Mutating a minibinder against a MarR family regulator

A tyrosine stood out from one helix of the target, offering a ring for nonpolar side chains to lie against and a hydroxyl for hydrogen bonding. The target was an EPS-associated transcriptional regulator of the MarR family from Rhodobacterales, and the binder was a helical miniprotein of 64 residues. Every structure and every effect on binding described here was computed by a model that predicts and assesses interfaces, and none was measured.

Target sequence: MTRREAAREEAHFQVLRLLGDNPELSTREIADAVGVSNGSAYYLLKALAEKGFVKFERFISSSHKGRYAYILTPKGLSEKSRLTARFLGRKLKQYEALQEEIAELRRDLEGAGDAGGVVAGKSGE

Starting binder sequence: MSKEEIKRKIKITLEFMQLALDFEKEELAETSDPEKRKEIREEYNEVREKLAETLKELLKELAQ

A model of the two together, with the target as the first chain:
Amino acid sequence: MTRREAAREEAHFQVLRLLGDNPELSTREIADAVGVSNGSAYYLLKALAEKGFVKFERFISSSHKGRYAYILTPKGLSEKSRLTARFLGRKLKQYEALQEEIAELRRDLEGAGDAGGVVAGKSGE
Amino acid sequence: MSKEEIKRKIKITLEFMQLALDFEKEELAETSDPEKRKEIREEYNEVREKLAETLKELLKELAQ
């Protein structure tokens, strides 16, 4: 997977997660939450709609921005779940690797301190 | 890409062009500040220009 593909996948996941929790967000609100320009948000949402993950619908809501809403399709909900599991798995592997690195550094520090600071003593085991 | 998929992308692109018009109208209705209104118009003009560019590319692909 290329770096561009990974970044695009992460941006798609952020939008899908946001819409799963907040289906009545405007394009500008989505842009602000994801940290992209309003125009980039249109591009992201259009790409998701082309993949069949998102559709927009007209409906009356309690707010003036509720004439349109971005809705996750069943395919979009499945994709959100798939990406959630994938990113969670990636984060857990990163956590495990970090724990191992910390343990190695602790051993190195203790070994260096012991070698530098103690007279050699032998235990008769 | 199939002709059916190209036609579907054209339809979605046209829907997003209309959506950008509707949201621009709503945002302009929420502010009277001339400088903010100018910024909103410029931003949405850019959105529509990119959508129109995509539409032109899709129409060329459909003609092939």

That tyrosine was the target's Y42. In the starting model, the binder's F16, A20, Y44 and V47 surrounded it. The binder's first helix also crossed the target's strand residues F56, Y68 and Y70, while E27 and E43, one from each binder helix, formed salt bridges with the target's R28. Mutations below are always in the binder, and each mutant was built from, and compared with, the best design so far.

The first mutant combined L19Q and A20L and was predicted to bind far worse. In the binder's first helix, L19 had rested on the target's F56, Y68 and Y70, and A20 on its Y42. The mutant could not be placed on the target with confidence, so there were no new contacts to inspect, and this result alone could not assign blame.

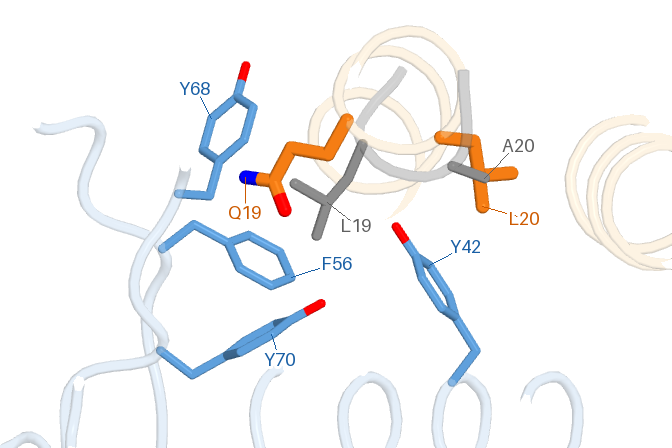
L19Q and A20L near the target's Y42, F56, Y68 and Y70, with old side chains in gray, new ones in orange and target residues in blue. Only one of the repeated predictions is pictured each time, with dashes for its possible hydrogen bonds; the text follows the consensus of the predictions, so the two can differ.

L19Q alone was predicted to leave binding about the same. Glutamine touched the same target rings as leucine and added a hydrogen bond to Y70, while the binder's D22 gained a salt bridge with the target's R58. The new bonds may only have repaid the cost of taking an amide out of water. The starting design stayed, and the earlier loss now pointed to A20L, alone or in combination.

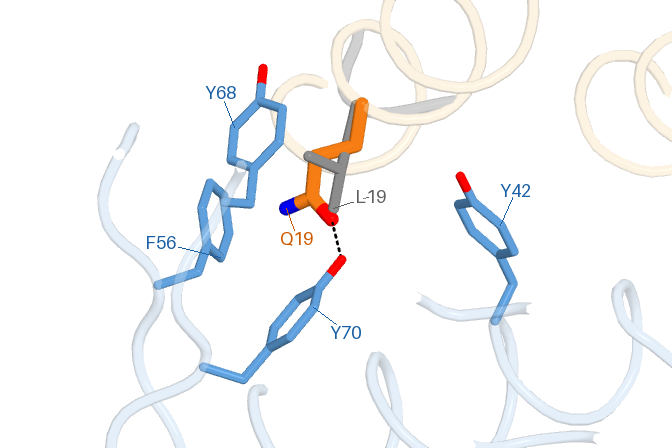
L19Q with the target's Y42, F56, Y68 and Y70.

F16Y was expected to hurt. The binder's F16 had nestled among the target's Y42, L45, K46, A49, F56 and Y70, whereas the tyrosine version gave no reliable binding position. Tyrosine adds only a hydroxyl, so this largely nonpolar recess probably lacked room or a hydrogen-bonding partner for it.

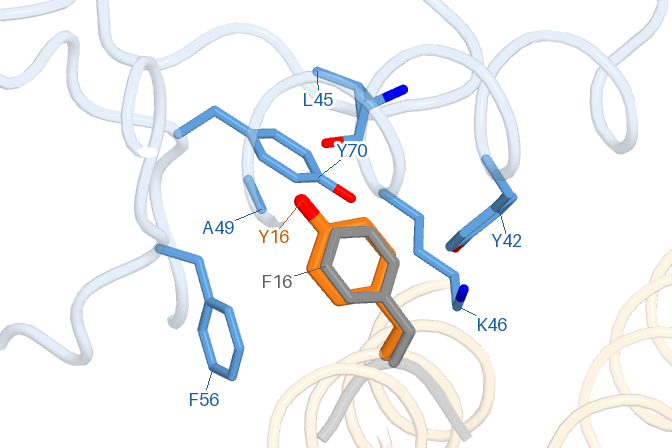
F16Y among the target's Y42, L45, K46, A49, F56 and Y70.

With L19Q, V47I and T54D together, the modelled interface improved. Q19 again bonded to the target's Y70, and its backbone now bonded to Y42. On the binder's second helix, the larger I47 reached the target's G39 as well as Y42, and D54 formed a salt bridge with the target's K46, which threonine had only grazed. Since L19Q alone had been neutral, the gain probably involved one or both of the other mutations. This became the best design so far.

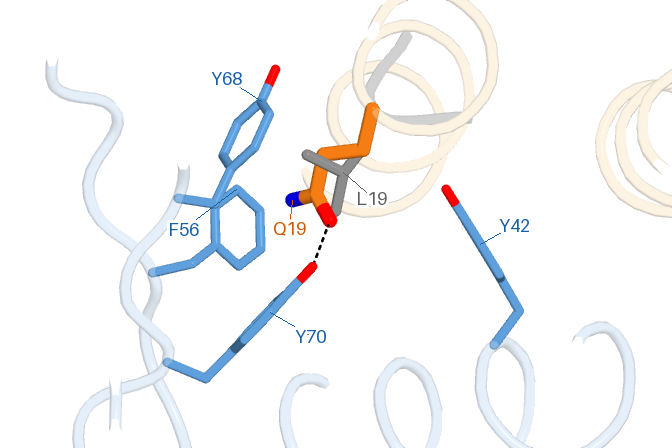
L19Q, one mutation of this mutant, with the target's Y42, F56, Y68 and Y70.

E26N was predicted to stabilize the complex. Near the end of the binder's first helix, E26 had touched the target's H64 and paired with its R67. Asparagine instead met the target's K65 and hydrogen-bonded to the backbone of G66, and the binder's E30 picked up a salt bridge with K65. A short amide holding the backbone may have suited this spot better than a pairing of long, flexible side chains. The mutation was kept.

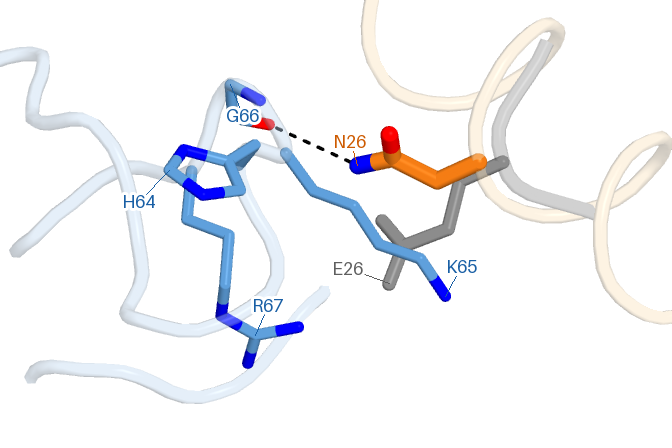
E26N beside the target's H64, K65, G66 and R67.

A20L, now on its own, was predicted to bind worse. The backbone of the binder's A20 had been hydrogen-bonded to the target's Y42, and leucine replaced that bond with side-chain contact. The binder's F16 also lost its backbone bond to Y42 and its contact with the target's F56. The branched side chain seemed to disturb the seating of the helix, and alanine stayed.

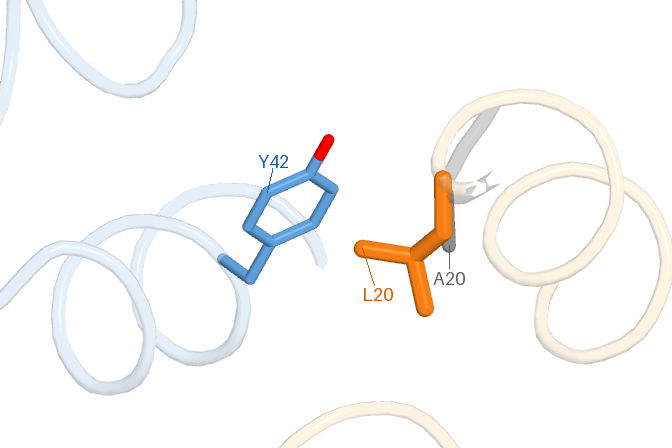
A20L next to the target's Y42.

The pair D22N and E27Y was expected to hurt badly. The binder's D22 had formed a salt bridge with the target's R58 and a hydrogen bond with Y68, and E27 had paired with the target's R28. No dependable arrangement of the complex emerged. Both mutations removed a negative charge facing an arginine, a plausible cause, though their shares could not be separated.

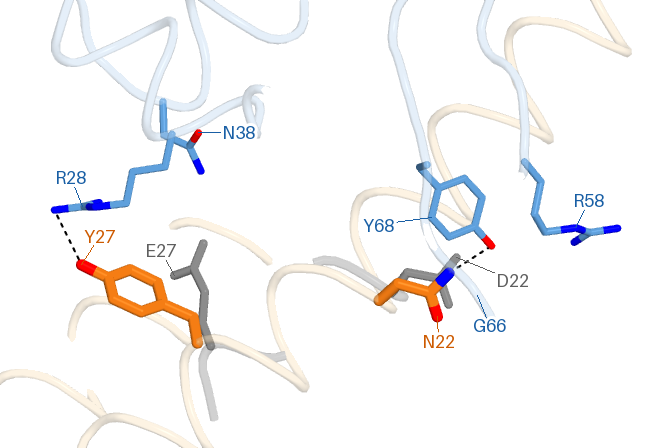
D22N and E27Y with the target's R28, N38, R58, G66 and Y68.

F23N was predicted to bind better. The phenylalanine, on the binder's first helix, had leaned on the target's T27, Y42 and Y68. Asparagine gave up that contact for a hydrogen bond to Y42, which lost its bonds to the binder's backbone at F16 and A20 but gained contact with the side chains of A20 and Y44. A small polar partner apparently served the target's tyrosine better here than another ring. N23 joined the best design so far.

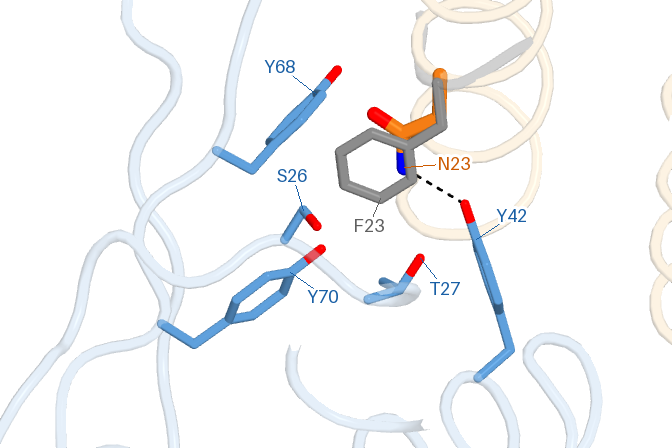
F23N with the target's S26, T27, Y42, Y68 and Y70.

R8F made no appreciable difference to predicted binding. Early in the binder's first helix, R8 had hydrogen-bonded to the backbone of the target's A49 and E50, while phenylalanine simply lay against E50. Either those bonds were worth little or the ring compensated for them. Arginine was retained.

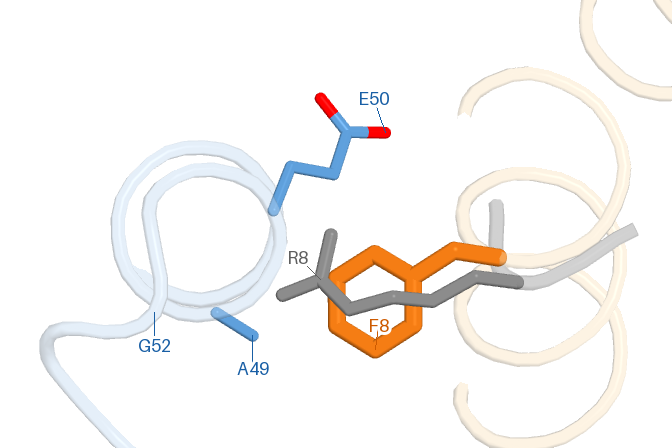
R8F near the target's A49, E50 and G52.

K50Q left the modelled interface about as good as before. On the binder's second helix, lysine had lain along the target's Y43, and glutamine did likewise, adding a bond through its own backbone. Both have a stretch of methylene groups that can cover a ring, so the charge seemed unimportant. The mutation was not adopted.

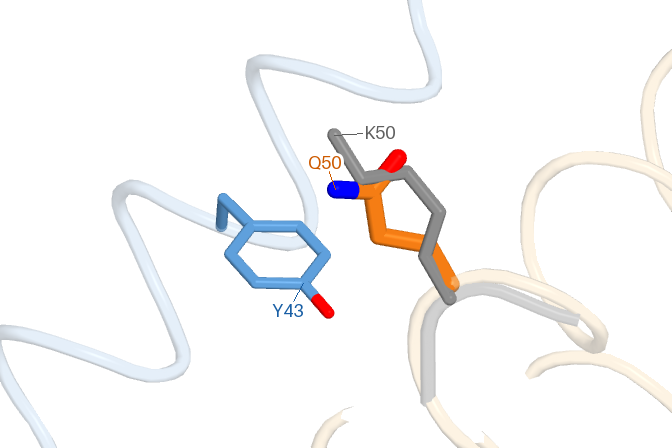
K50Q against the target's Y43.

Together, R8Q, N26Q and I47Q were predicted to destabilize the complex greatly. Q8 kept no lasting hold on the target. Q26, a methylene longer than asparagine, lost the bond to the target's G66 backbone and touched R67 instead. Q47 still met the target's G39 and Y42 and reached Y43, but brought an amide into a previously nonpolar contact. Any of these could have contributed.

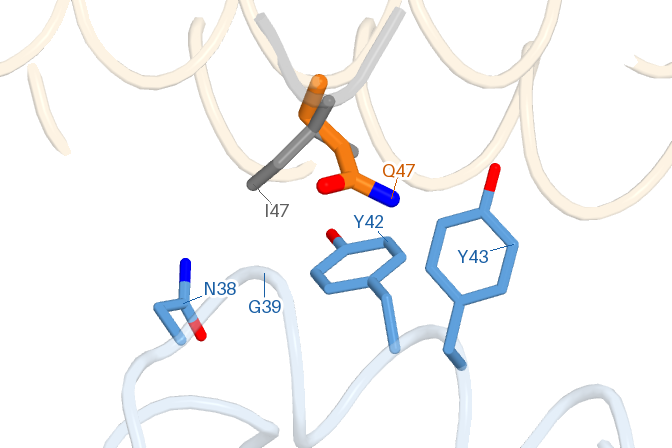
I47Q, one mutation of this mutant, with the target's N38, G39, Y42 and Y43.

E43D with L51M, both on the binder's second helix, was expected neither to help nor to hurt. The shorter D43 preserved the salt bridge to the target's R28 and hydrogen-bonded to N38, while M51 contacted the target's Y42 and Y43 where leucine had touched K46. Keeping the acid and the nonpolar side chain may have been enough. Neither mutation was carried forward.

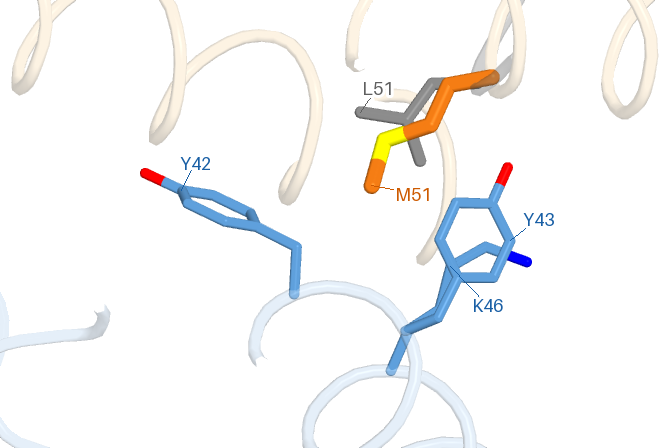
L51M, one mutation of this mutant, with the target's Y42, Y43 and K46.

Predicted binding was essentially unchanged by R8K. Lysine kept the charge but lost arginine's bonds to the backbone of the target's A49 and E50, and only brushed E50. Taken with R8F, this suggested that those bonds contributed little. R8 remained.

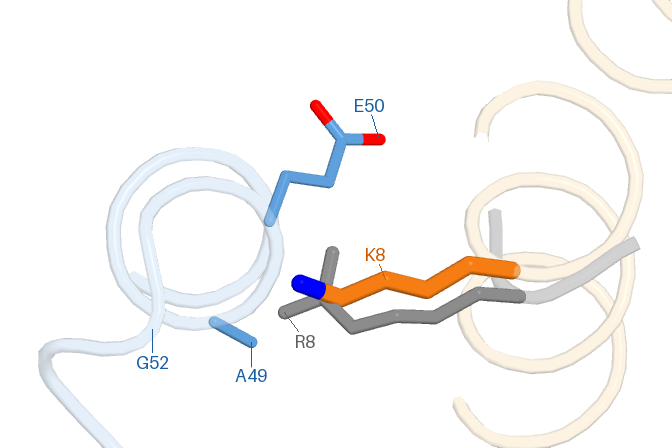
R8K near the target's A49, E50 and G52.

E15G combined with I47L was expected to help. The binder's E15 had rested against the target's F56, which glycine scarcely reached. At binder position 47, leucine traded contact with the target's G39 for Y43 while staying on Y42. Spanning both rings may have improved the fit, as may removing an acid from beside a phenylalanine, but neither mutation was tried alone. Both entered the best design so far.

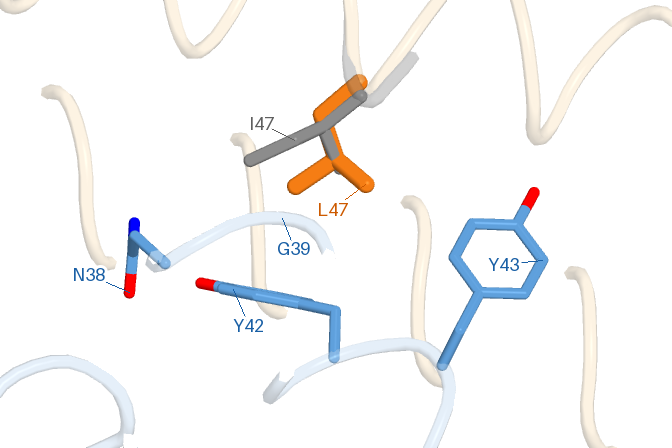
I47L, one mutation of this mutant, with the target's N38, G39, Y42 and Y43.

A20R was predicted to bind about equally well. Alanine by now made only glancing contact with the target's Y42, and so did arginine. Size alone therefore did not explain the earlier cost of leucine: flexible arginine may have turned away from the ring, and the surrounding binder had also changed. A20 was kept.

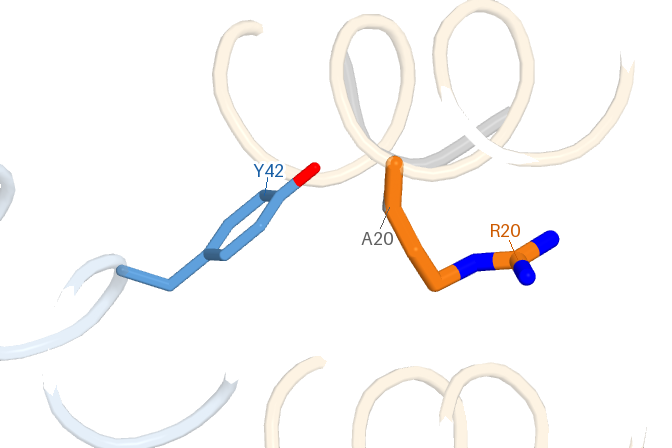
A20R next to the target's Y42.

Under I12L, A20Q and L47M, the modelled interface deteriorated sharply. L12 touched the target's A49 and E50 just as isoleucine had, Q20 pressed more closely on Y42, and M47 exchanged Y43 for G39. The binder's Q19 also lost the target's F56, and its L51 lost side-chain contact with Y43. Poorer coverage of these rings may have mattered, but the modest contact changes did not fully explain so large a drop.

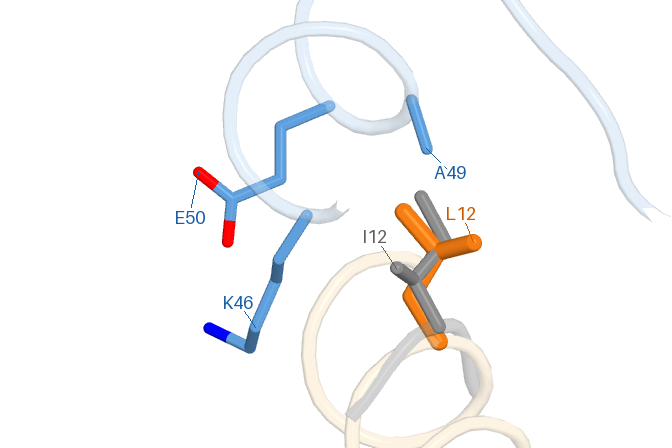
I12L, one mutation of this mutant, with the target's K46, A49 and E50.

A mutant carrying R8A, G15I and L47W was predicted to bind much worse. A8 let go of the target's E50, and I15 made contact with F56. W47 lost leucine's hold on the target's Y42 and Y43 and hardly touched G39. The whole binder shifted, pulling its Q19 off F56 and its K50 off Y43. Tryptophan may have been too bulky, although the added bulk at binder position 15 was another candidate.

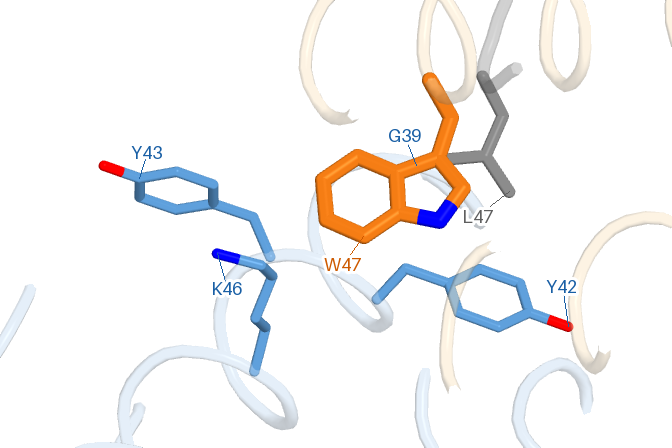
L47W, one mutation of this mutant, with the target's G39, Y42, Y43 and K46.

R8K, A20L and K50I together were predicted to destabilize the complex severely. K8 had no persistent target contact, L20 pushed against the target's Y42, and I50 stayed on Y43 without lysine's backbone bond. The binder's L47 lost Y43 too, its L51 lost a backbone bond to that ring's hydroxyl, and its Y44 lost a bond to the target's N38. Earlier single mutants made A20L a likelier culprit than R8K, but K50I was never isolated.

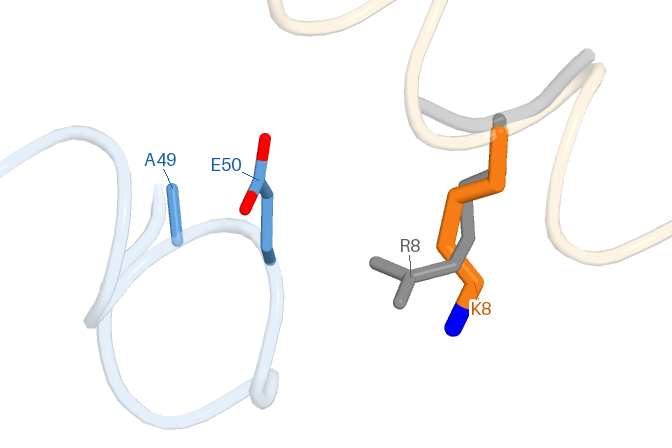
R8K, one mutation of this mutant, with the target's A49 and E50.

The combination of R8Y, E27D and L51P was expected to hurt a great deal. Y8 bonded to the target's backbone at A49 rather than E50, and D27 kept the salt bridge with R28. P51 touched the target's Y42 in place of Y43 and K46. The binder moved, losing the bonds from its N23 to Y42 and its Y44 to N38. Proline cannot donate a helical backbone hydrogen bond, making distortion of the second helix a reasonable but untested explanation.

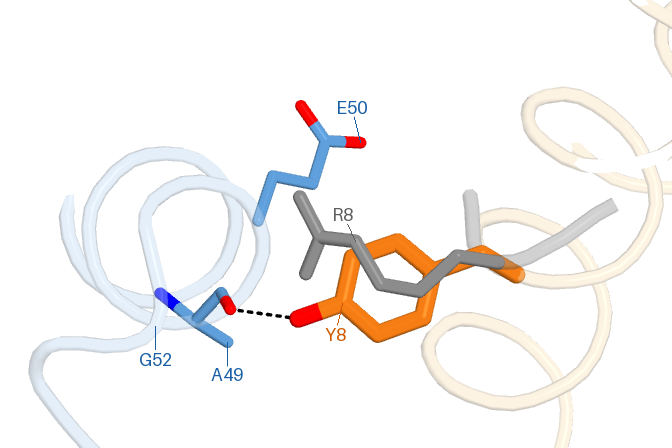
R8Y, one mutation of this mutant, with the target's A49, E50 and G52.

The best design overall was the one completed by E15G and I47L. Relative to the start it carried E15G, L19Q, F23N, E26N, V47L and T54D, and it was predicted to bind far better, with a confidently modelled interface.

Final binder sequence: MSKEEIKRKIKITLGFMQQALDNEKNELAETSDPEKRKEIREEYNELREKLAEDLKELLKELAQ

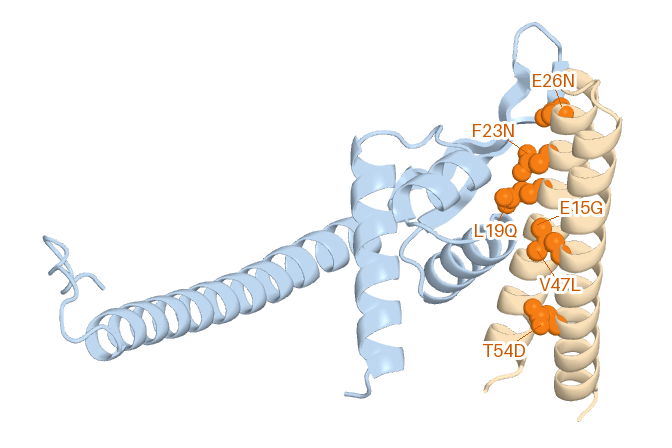
The whole final complex, with the target in pale blue, the binder in pale orange and the side chains that differ from the start as orange spheres.

The predictions favored a binder that combined nonpolar cover with well-placed hydrogen bonds around the target's Y42 and Y43. On the binder, that meant phenylalanine at 16 in the recess by the target's L45 and F56, and leucine at 47 across both tyrosines, supported by Y44 and L51. Position 19 accepted leucine or glutamine against the target's strand rings. The clearest single gains came from asparagines, at 23 for the target's Y42 and at 26 for its G66 backbone. Acids at binder positions 22, 27, 43 and 54 matched the target's R58, R28 and K46, though their individual worth was not isolated. Binder positions 8 and 50 tolerated the single substitutions tried.

The predictions argued most directly against tyrosine at binder position 16 and leucine at 20. With less certainty, because the mutations came in groups, they also disfavored removing the charges at 22 and 27, lengthening the amide at 26, placing glutamine, methionine or tryptophan at 47, and putting proline into the second helix.